Client: The site on my target, a DUF4307 domain-containing protein from Aeromicrobium, is mostly beta strand and rich in threonines and basic residues. How can a nanobody cover such polar groups and make up for the water they lose?

The target: MSNLESRYGRHKKPLPKWFWPVIAAIGVSLGVAWAAWSAASNDRPWQAEVYGYEVIDDNHTKVSLRVYRKEPIEVVCTVYAQAIDKVYVGEKEVVIPADAPDPTRVTTTIRTQYRAVTAEIRSCEVR

The starting nanobody: QVQLQESGGGLVQSGGSLRLSCAASRNISDIDEMGWYRQAPGNQRELVASIDSDGEPLYVDSVKGRFTISRDIAENTVYLQMNSLNPEDTAVYYCKGLIEYYDYREDYWGKGTQVTVSS

A model of the two together, with the target as the first chain:
Amino acid sequence: MSNLESRYGRHKKPLPKWFWPVIAAIGVSLGVAWAAWSAASNDRPWQAEVYGYEVIDDNHTKVSLRVYRKEPIEVVCTVYAQAIDKVYVGEKEVVIPADAPDPTRVTTTIRTQYRAVTAEIRSCEVR
Amino acid sequence: QVQLQESGGGLVQSGGSLRLSCAASRNISDIDEMGWYRQAPGNQRELVASIDSDGEPLYVDSVKGRFTISRDIAENTVYLQMNSLNPEDTAVYYCKGLIEYYDYREDYWGKGTQVTVSS
């Protein structure tokens, strides 16, 4: 019974045979442009992460970070340590020289006024 | 690699002053942190004050305002000026140096100097 169900219109002019390839090309081009724009917008020259920390004593906390760079650039990262009440108890700048290997793994000690419970990267910037 | 030699300890009356010296065998601007620790009998060794390679001091709360850490790069020496001493400051005072490398650290300790504060 149902084969009389309305199709996509009652009568249609034949579309040019190049119509659907053109629509598909436009759609793919917009998708590629969007993807390229997204990649360029997220494309910073460095990436840094903390992969470990260790509280040595009430005044020293080790932090281990890994820094990736696309080019041999000098990166300066600020690391900090926090006490249990979220108060910053110490911070330190770590310089990753332009000629360091990629990725660079650095372990450094943050001197803290009080015992820390965590350490993280606050920011990194190219110098 | 680094030798540290303390001096200046001794006996002093309450309210008095002492200045401790720590001479290093290498350029102290190359040492990432130098500091003074103390250990009273029956207690763990605890930080008193430290100074980093930029010359920034850090003091524990119990000595703030009474103790001053400083350094003389030309003499490769770190000083601890201790004022307004009280009997609770009685301890063996140790000099410590810290050198950090990419993936490890080295701690160097002096032999210690006795500071005794009498009532």

Consultant: In general, by offering hydrogen bonds and opposite charges in the right places. All the structures and binding effects here come from computation, not measurement. Numbering runs sequentially along each chain, without an antibody scheme. Each mutant is compared with the template, the best design so far.

Client: My colleague expects D52S/L58P to bind more poorly than the starting template. Is that so?

Consultant: Yes, it is predicted to be far worse, with no reliable pose. In the template's CDR2, D52 forms a salt bridge with target R111, and L58 rests against target R111 and Q113. Serine gives up the charge and proline constrains the backbone, so either could be responsible.

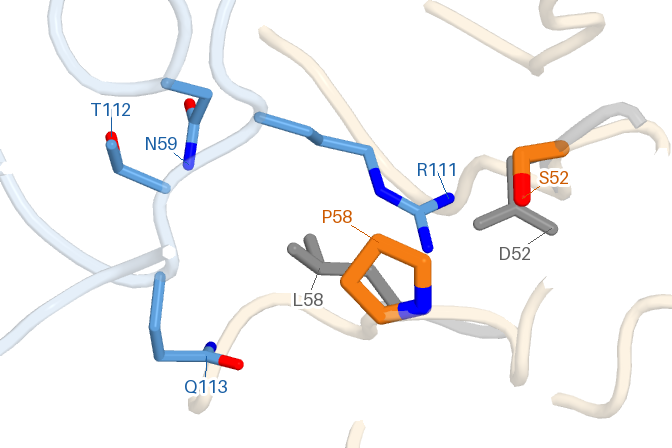
D52S/L58P is overlaid on the template's pose near target R111 and Q113, with old side chains gray, new ones orange and target residues blue. Dashes in these pictures mark polar contacts in a single prediction; the text goes by what most predictions agree on, which may be fewer bonds.

Client: Does D52E/L58V attach better in the prediction?

Consultant: No, far less well, and its placement is uncertain. Glutamate keeps the charge facing target R111 but reaches farther, while valine is shorter than leucine. Keeping each residue's chemical class appears not to be enough.

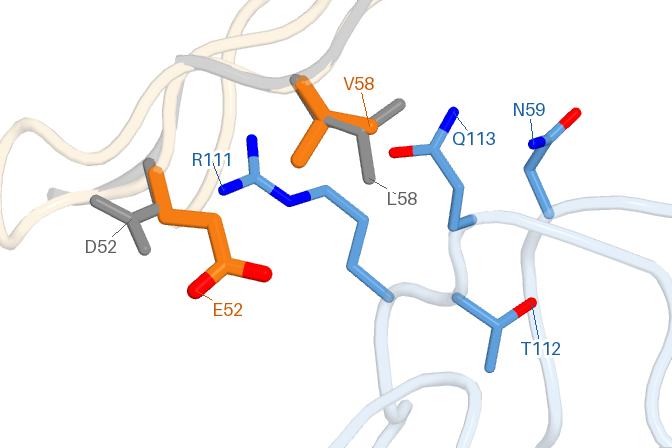
D52E/L58V is overlaid on the template's pose beside target N59, R111 and Q113.

Client: Is S50F/L58Y predicted to be a worse binder?

Consultant: Yes, much worse, with no convincing complex. Binder S50, also in CDR2, hydrogen-bonds to target R111. Phenylalanine removes its hydroxyl, and the two new rings may crowd the arginine.

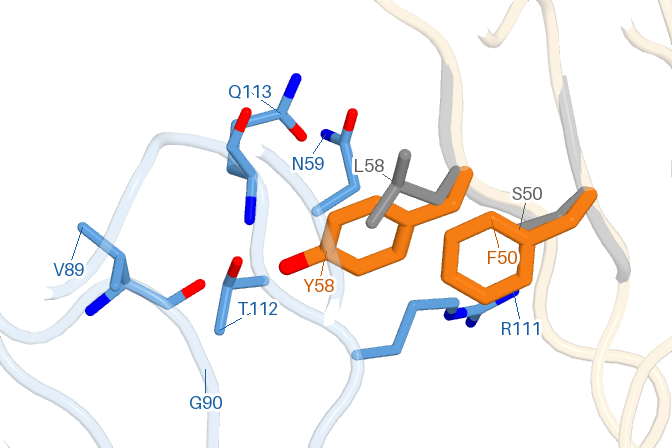
S50F/L58Y is overlaid on the template's pose near target V89, R111 and Q113.

Client: Should I expect poorer binding from E33T/Y59R?

Consultant: Yes, the predicted drop is large, and no pose is dependable. E33 in CDR1 hydrogen-bonds to target H60 and lies against target R111, which a short, neutral threonine may not manage. Binder Y59 bonds to target Q113 through its backbone, so arginine's effect there is less clear.

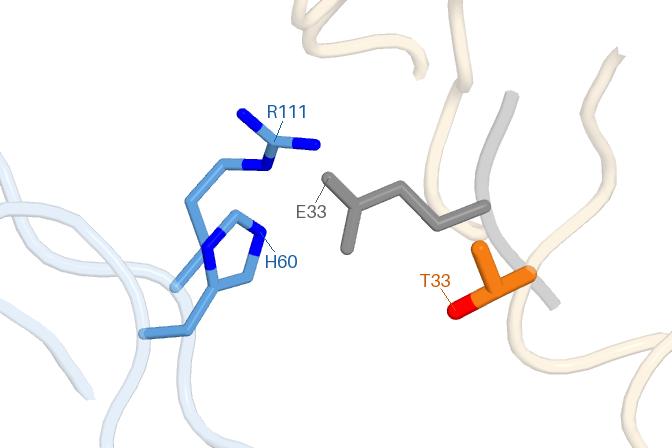
E33T is shown with target H60 and R111.

Client: Could you say whether S50L/Y102D improves the modelled attachment?

Consultant: It makes it far worse, leaving the docking unresolved. Leucine lacks the hydroxyl that binder S50 offers near target R111. Y102 in CDR3 pairs backbone to backbone with target T107, a bond aspartate could keep only if the loop holds its shape.

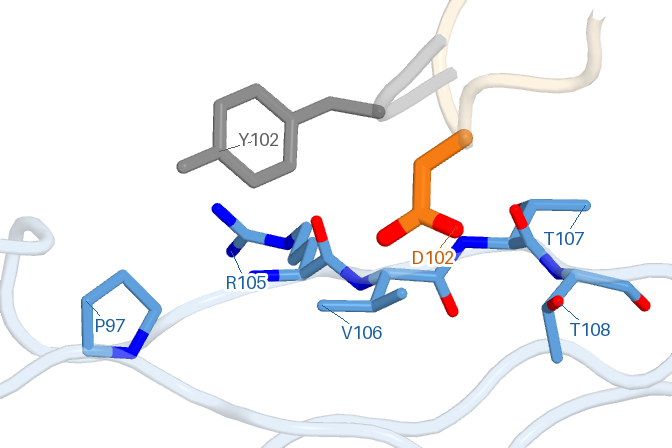
Y102D is overlaid on the template's pose beside target P97, V106 and T107.

Client: Is the nanobody computed to be worse after L58R/R105S?

Consultant: Yes, by a wide margin, and it finds no settled position. Arginine at binder position 58 puts a positive charge beside target R111, where repulsion is plausible. Serine shortens the CDR3 side chain that leans on target I56.

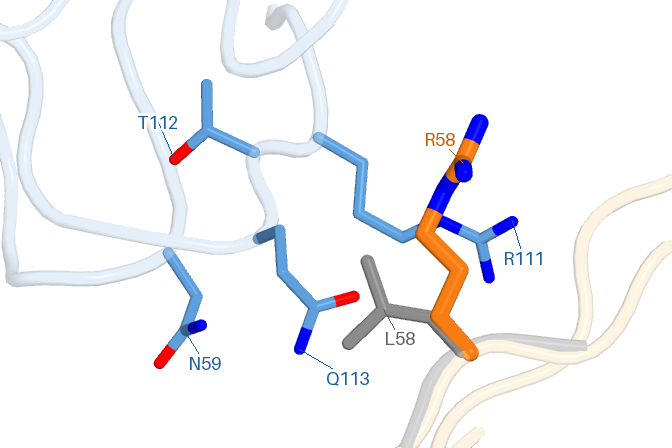
L58R is overlaid on the template's pose near target N59, R111 and Q113.

Client: My colleague thinks E33D/Y59N would weaken predicted binding. Do you agree?

Consultant: I do. It comes out far worse, without a trustworthy pose. Aspartate keeps the charge of binder E33 but may fall short of target H60. Position 59, whose backbone meets target Q113, changes too, so the blame cannot be divided.

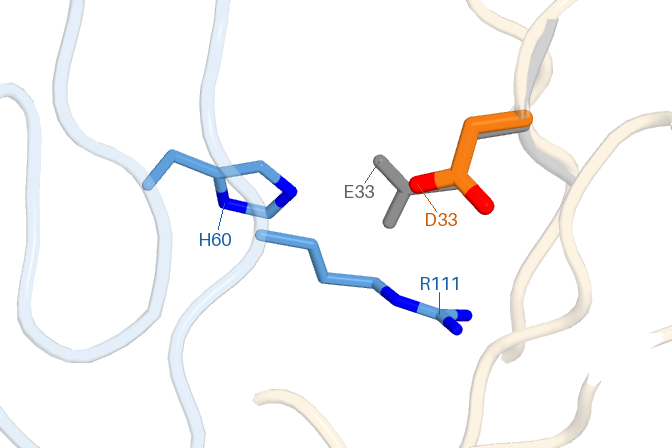
E33D is overlaid on the template's pose with target H60 and R111.

Client: And does E33D/L58Y attach better in the model?

Consultant: No, much less well, again with uncertain placement. It shortens the acid at target H60 and enlarges the side chain at target R111 and Q113. Both substitutions have appeared with other partners, but never alone.

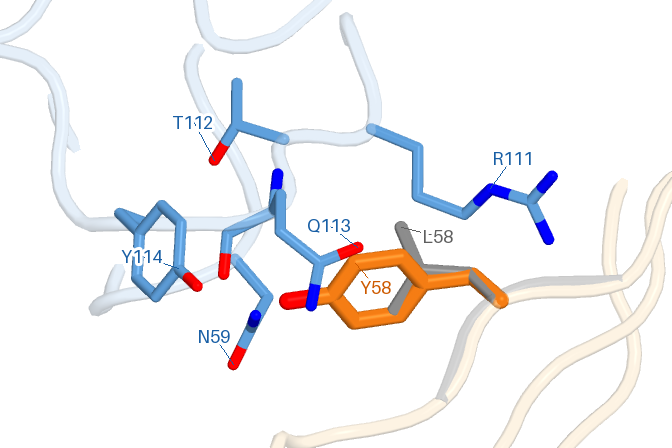
L58Y is overlaid on the template's pose beside target R111, Q113 and Y114.

Client: Is I51W/R105K expected to be a worse binder?

Consultant: Yes, far worse, and no clear binding mode emerges. Binder I51 only grazes target R111, and lysine keeps a long, positive side chain where the binder meets target I56. The contacts explain little, though tryptophan might distort CDR2.

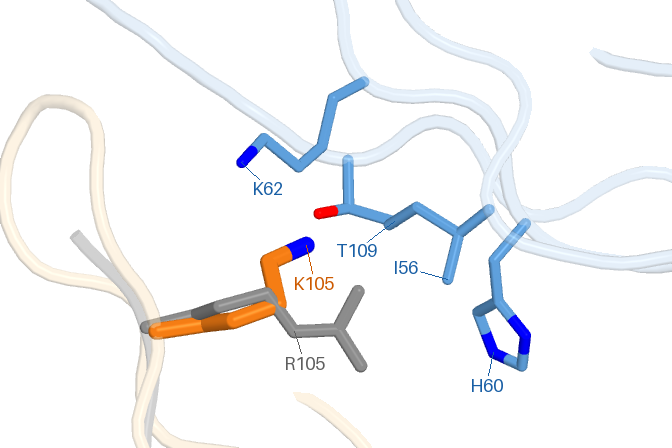
Binder R105K is overlaid on the template's pose near target I56, K62 and T109.

Client: Is it true that S50A/D52Y binds more poorly in the prediction?

Consultant: It is, and greatly so, with no credible pose. The pair removes both a hydroxyl and a carboxylate next to target R111, presumably leaving that arginine short of polar partners.

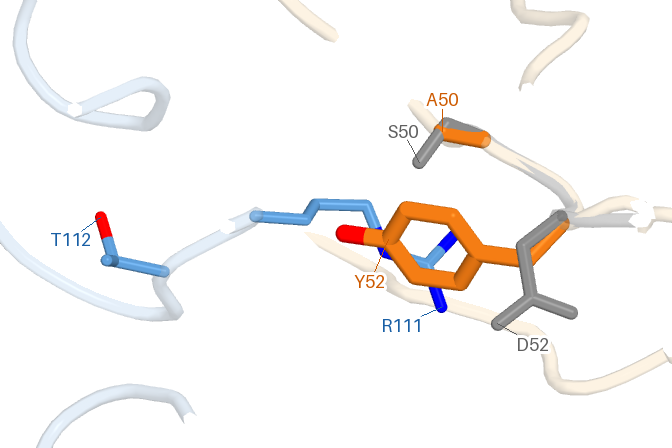
S50A/D52Y is overlaid on the template's pose beside target R111 and T112.

Client: Does E56D/I99R attach better, as modelled?

Consultant: Yes, it is predicted to attach better and becomes the template. D56 in CDR2 keeps the backbone hydrogen bond that E56 makes to target R111. Position 99 in CDR3 has no lasting target contact before or after.

The differences lie elsewhere. Binder L98 now packs against target T109, binder Y102 against target A100, and binder D103 against target R105, while binder L58 leaves target Q113. CDR3 may sit more snugly, but neither substitution can claim the credit alone.

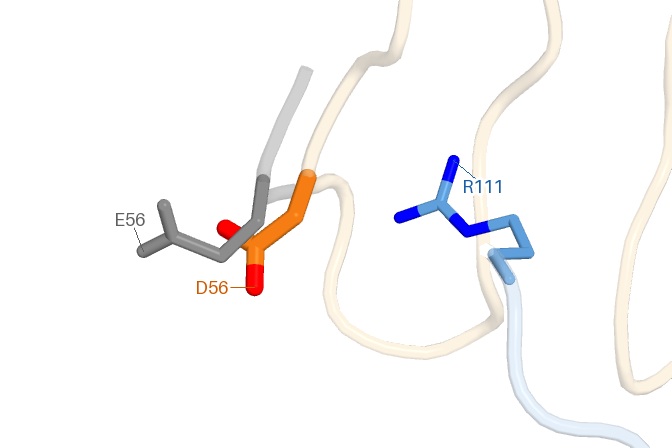
E56D is shown with target R111.

Client: Does adding S50P/L58M to that template make a worse binder in the prediction?

Consultant: Yes, far worse, with the pose left in doubt. Proline removes the hydroxyl and backbone NH at binder position 50, which bonds to target R111. Methionine is hydrophobic like L58 but more flexible, and may support that arginine differently.

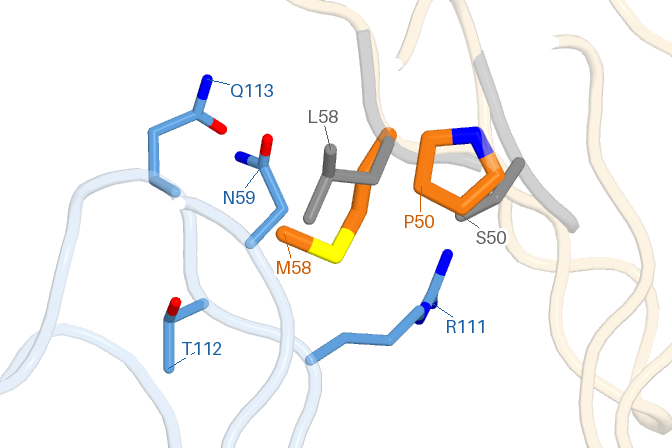
S50P/L58M is overlaid on the template's pose near target N59, R111 and Q113.

Client: My colleague expects poorer binding with Y102I/R105G. What is your opinion?

Consultant: No, predicted binding is stronger, so both substitutions join the template. Binder Y102 had packed against target P97, A100 and T104 and paired with the backbone of target T107, whereas isoleucine only brushes that region. Glycine gives up the hydrogen bond from binder R105 to target T109.

But the pose shifts. Binder D32 in CDR1 gains a salt bridge to target K92 and a hydrogen bond to target T108, and binder E33 forms a salt bridge with target R111. Binder S50 lets go of target R111, and binder Y59 of target Q113. I infer that a slimmer CDR3 allows a seating with better charge pairing.

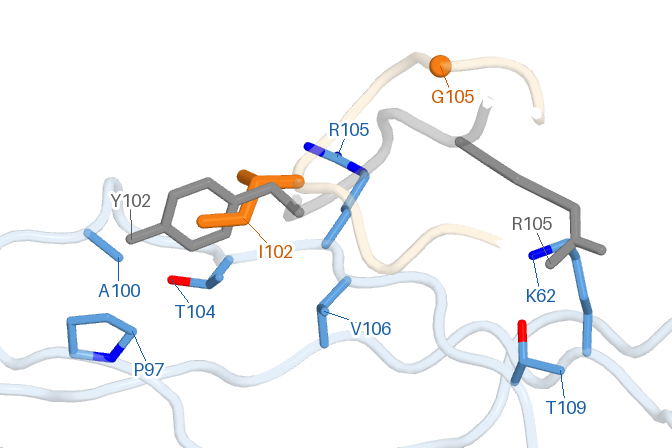
Binder Y102I/R105G is shown with target P97, A100, T104 and T109.

Client: From there, does I51L/D52W improve the computed attachment?

Consultant: No, it is far poorer, and the complex is no longer well defined. Binder I51 hardly meets target R111, but binder D52 still lies against it. Tryptophan removes a negative charge and adds bulk there, which makes it the likelier cause, though that is unproven.

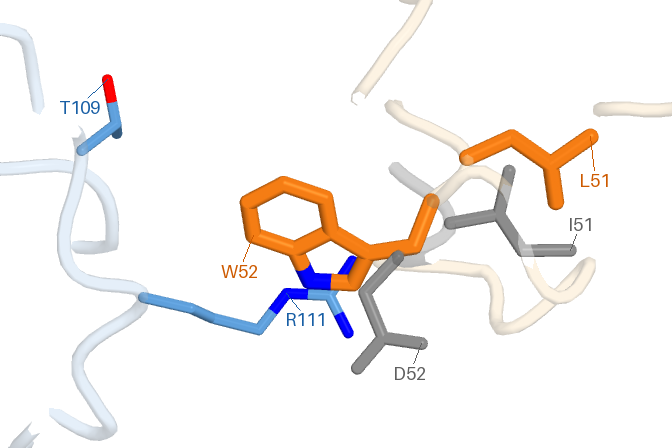
I51L/D52W is shown with target T109 and R111.

Client: Is D32R/D52L a worse binder by prediction?

Consultant: Yes, much worse, with no firm placement. Binder D32 pairs with target K92 and hydrogen-bonds to target T108 and the backbone of T109. Arginine would confront that lysine with a like charge, while leucine removes an acid beside target R111.

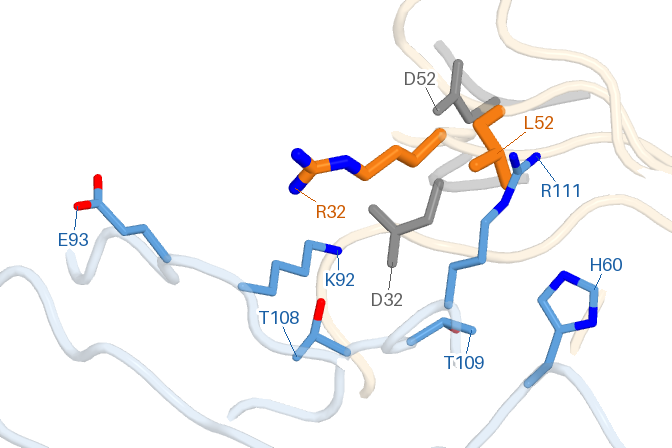
D32R/D52L is overlaid on the template's pose near target K92, T108, T109 and R111.

Client: Is my colleague justified in expecting weaker binding from D103M/D107E?

Consultant: Yes, the predicted loss is large. In CDR3, D103 pairs with the backbone of target R105, whereas methionine merely packs against that residue. Binder D107 has a salt bridge to target K62 that the longer glutamate does not keep.

The pose also moves. Binder S50 and Y59 recover their earlier hydrogen bonds, but D32 loses target K92 and T108, and E33 loses its salt bridge to target R111. That looks like a poor exchange.

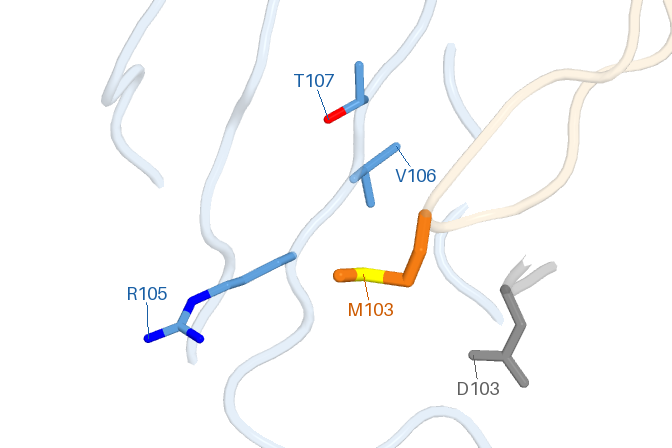
D103M is shown with target R105, V106 and T107, with the old binder overlaid on the new pose.

Client: Would D32A/L58I be expected to attach better?

Consultant: No, far less well, and its orientation is unresolved. Alanine cannot make the polar bonds from binder D32 to target K92 and T108. Isoleucine branches closer to the backbone than L58 and may fit differently against target N59 and R111.

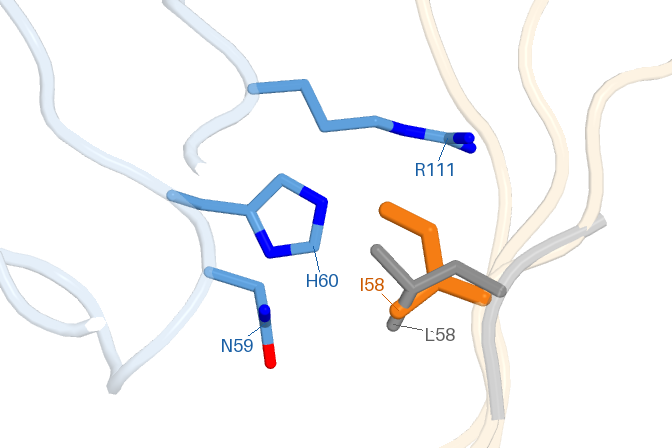
L58I is overlaid on the template's pose beside target N59, H60 and R111.

Client: Is the binder modelled as worse after I51Q/D103E?

Consultant: Yes, worse. Binder Q51 just skims target R111, as isoleucine does. Binder E103 gains a salt bridge to target R105 and a backbone hydrogen bond to target T107, but loses the backbone pairing with target R105.

The pose shifts, restoring binder S50 to target R111 and binder L58 to target Q113, while breaking the bonds from binder D32 to target K92 and T108 and the E33 salt bridge. The new ion pair apparently does not cover that cost.

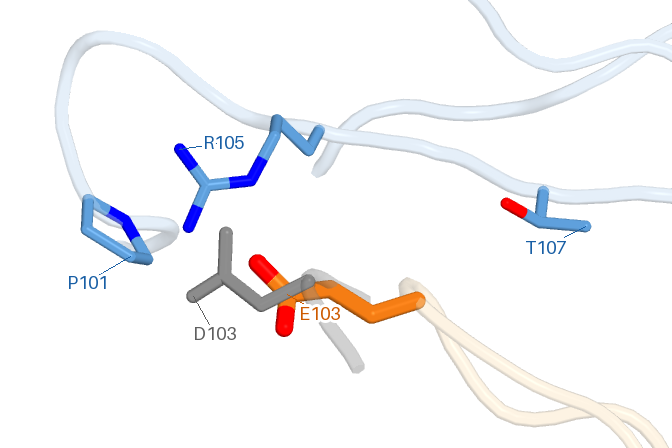
D103E is shown with target P101, R105 and T107.

Client: Which design is best overall?

Consultant: The one carrying E56D/I99R/Y102I/R105G. It is predicted to bind far better than the start, with moderate confidence in its interface.

Its sequence: QVQLQESGGGLVQSGGSLRLSCAASRNISDIDEMGWYRQAPGNQRELVASIDSDGDPLYVDSVKGRFTISRDIAENTVYLQMNSLNPEDTAVYYCKGLREYIDYGEDYWGKGTQVTVSS

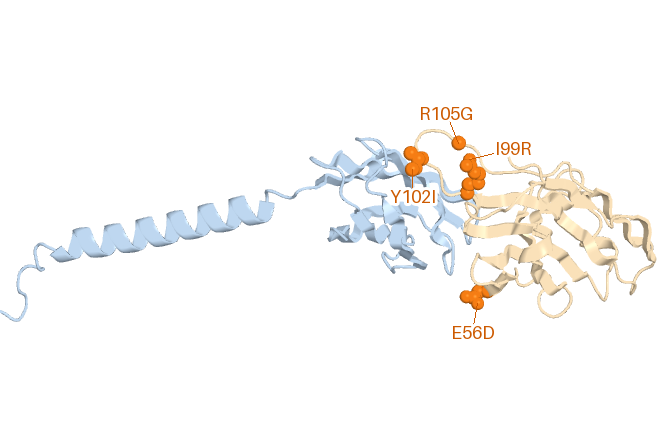
The final complex shows the target in pale blue and the binder in pale orange, with side chains that differ from the start as orange spheres.

Client: So what does this target want from a binder?

Consultant: The predictions favor acids facing its basic residues: binder D32 and E100 at target K92, E33 at target R111 and H60, and D107 at target K62. They favor CDR3 backbone pairing along a strand, with binder Y101 at target T107 and binder D103 at target R105, together with smaller side chains at binder positions 102 and 105.

Around these, binder L47, L58 and L98 supply hydrophobic packing near target N59, H60 and T109. The hydroxyls of binder Y37 and S50 bond to target D57 and H60, and binder D52 and the D56 backbone flank target R111.

The predictions argue against bulk or positive charge beside target R111, and against assuming that aspartate and glutamate are interchangeable. Every mutant altering binder position 32, 33, 50, 52 or 58 loses a reliable pose. Since the substitutions all come in pairs, that supports preserving this polar network as a whole more firmly than any single residue in it.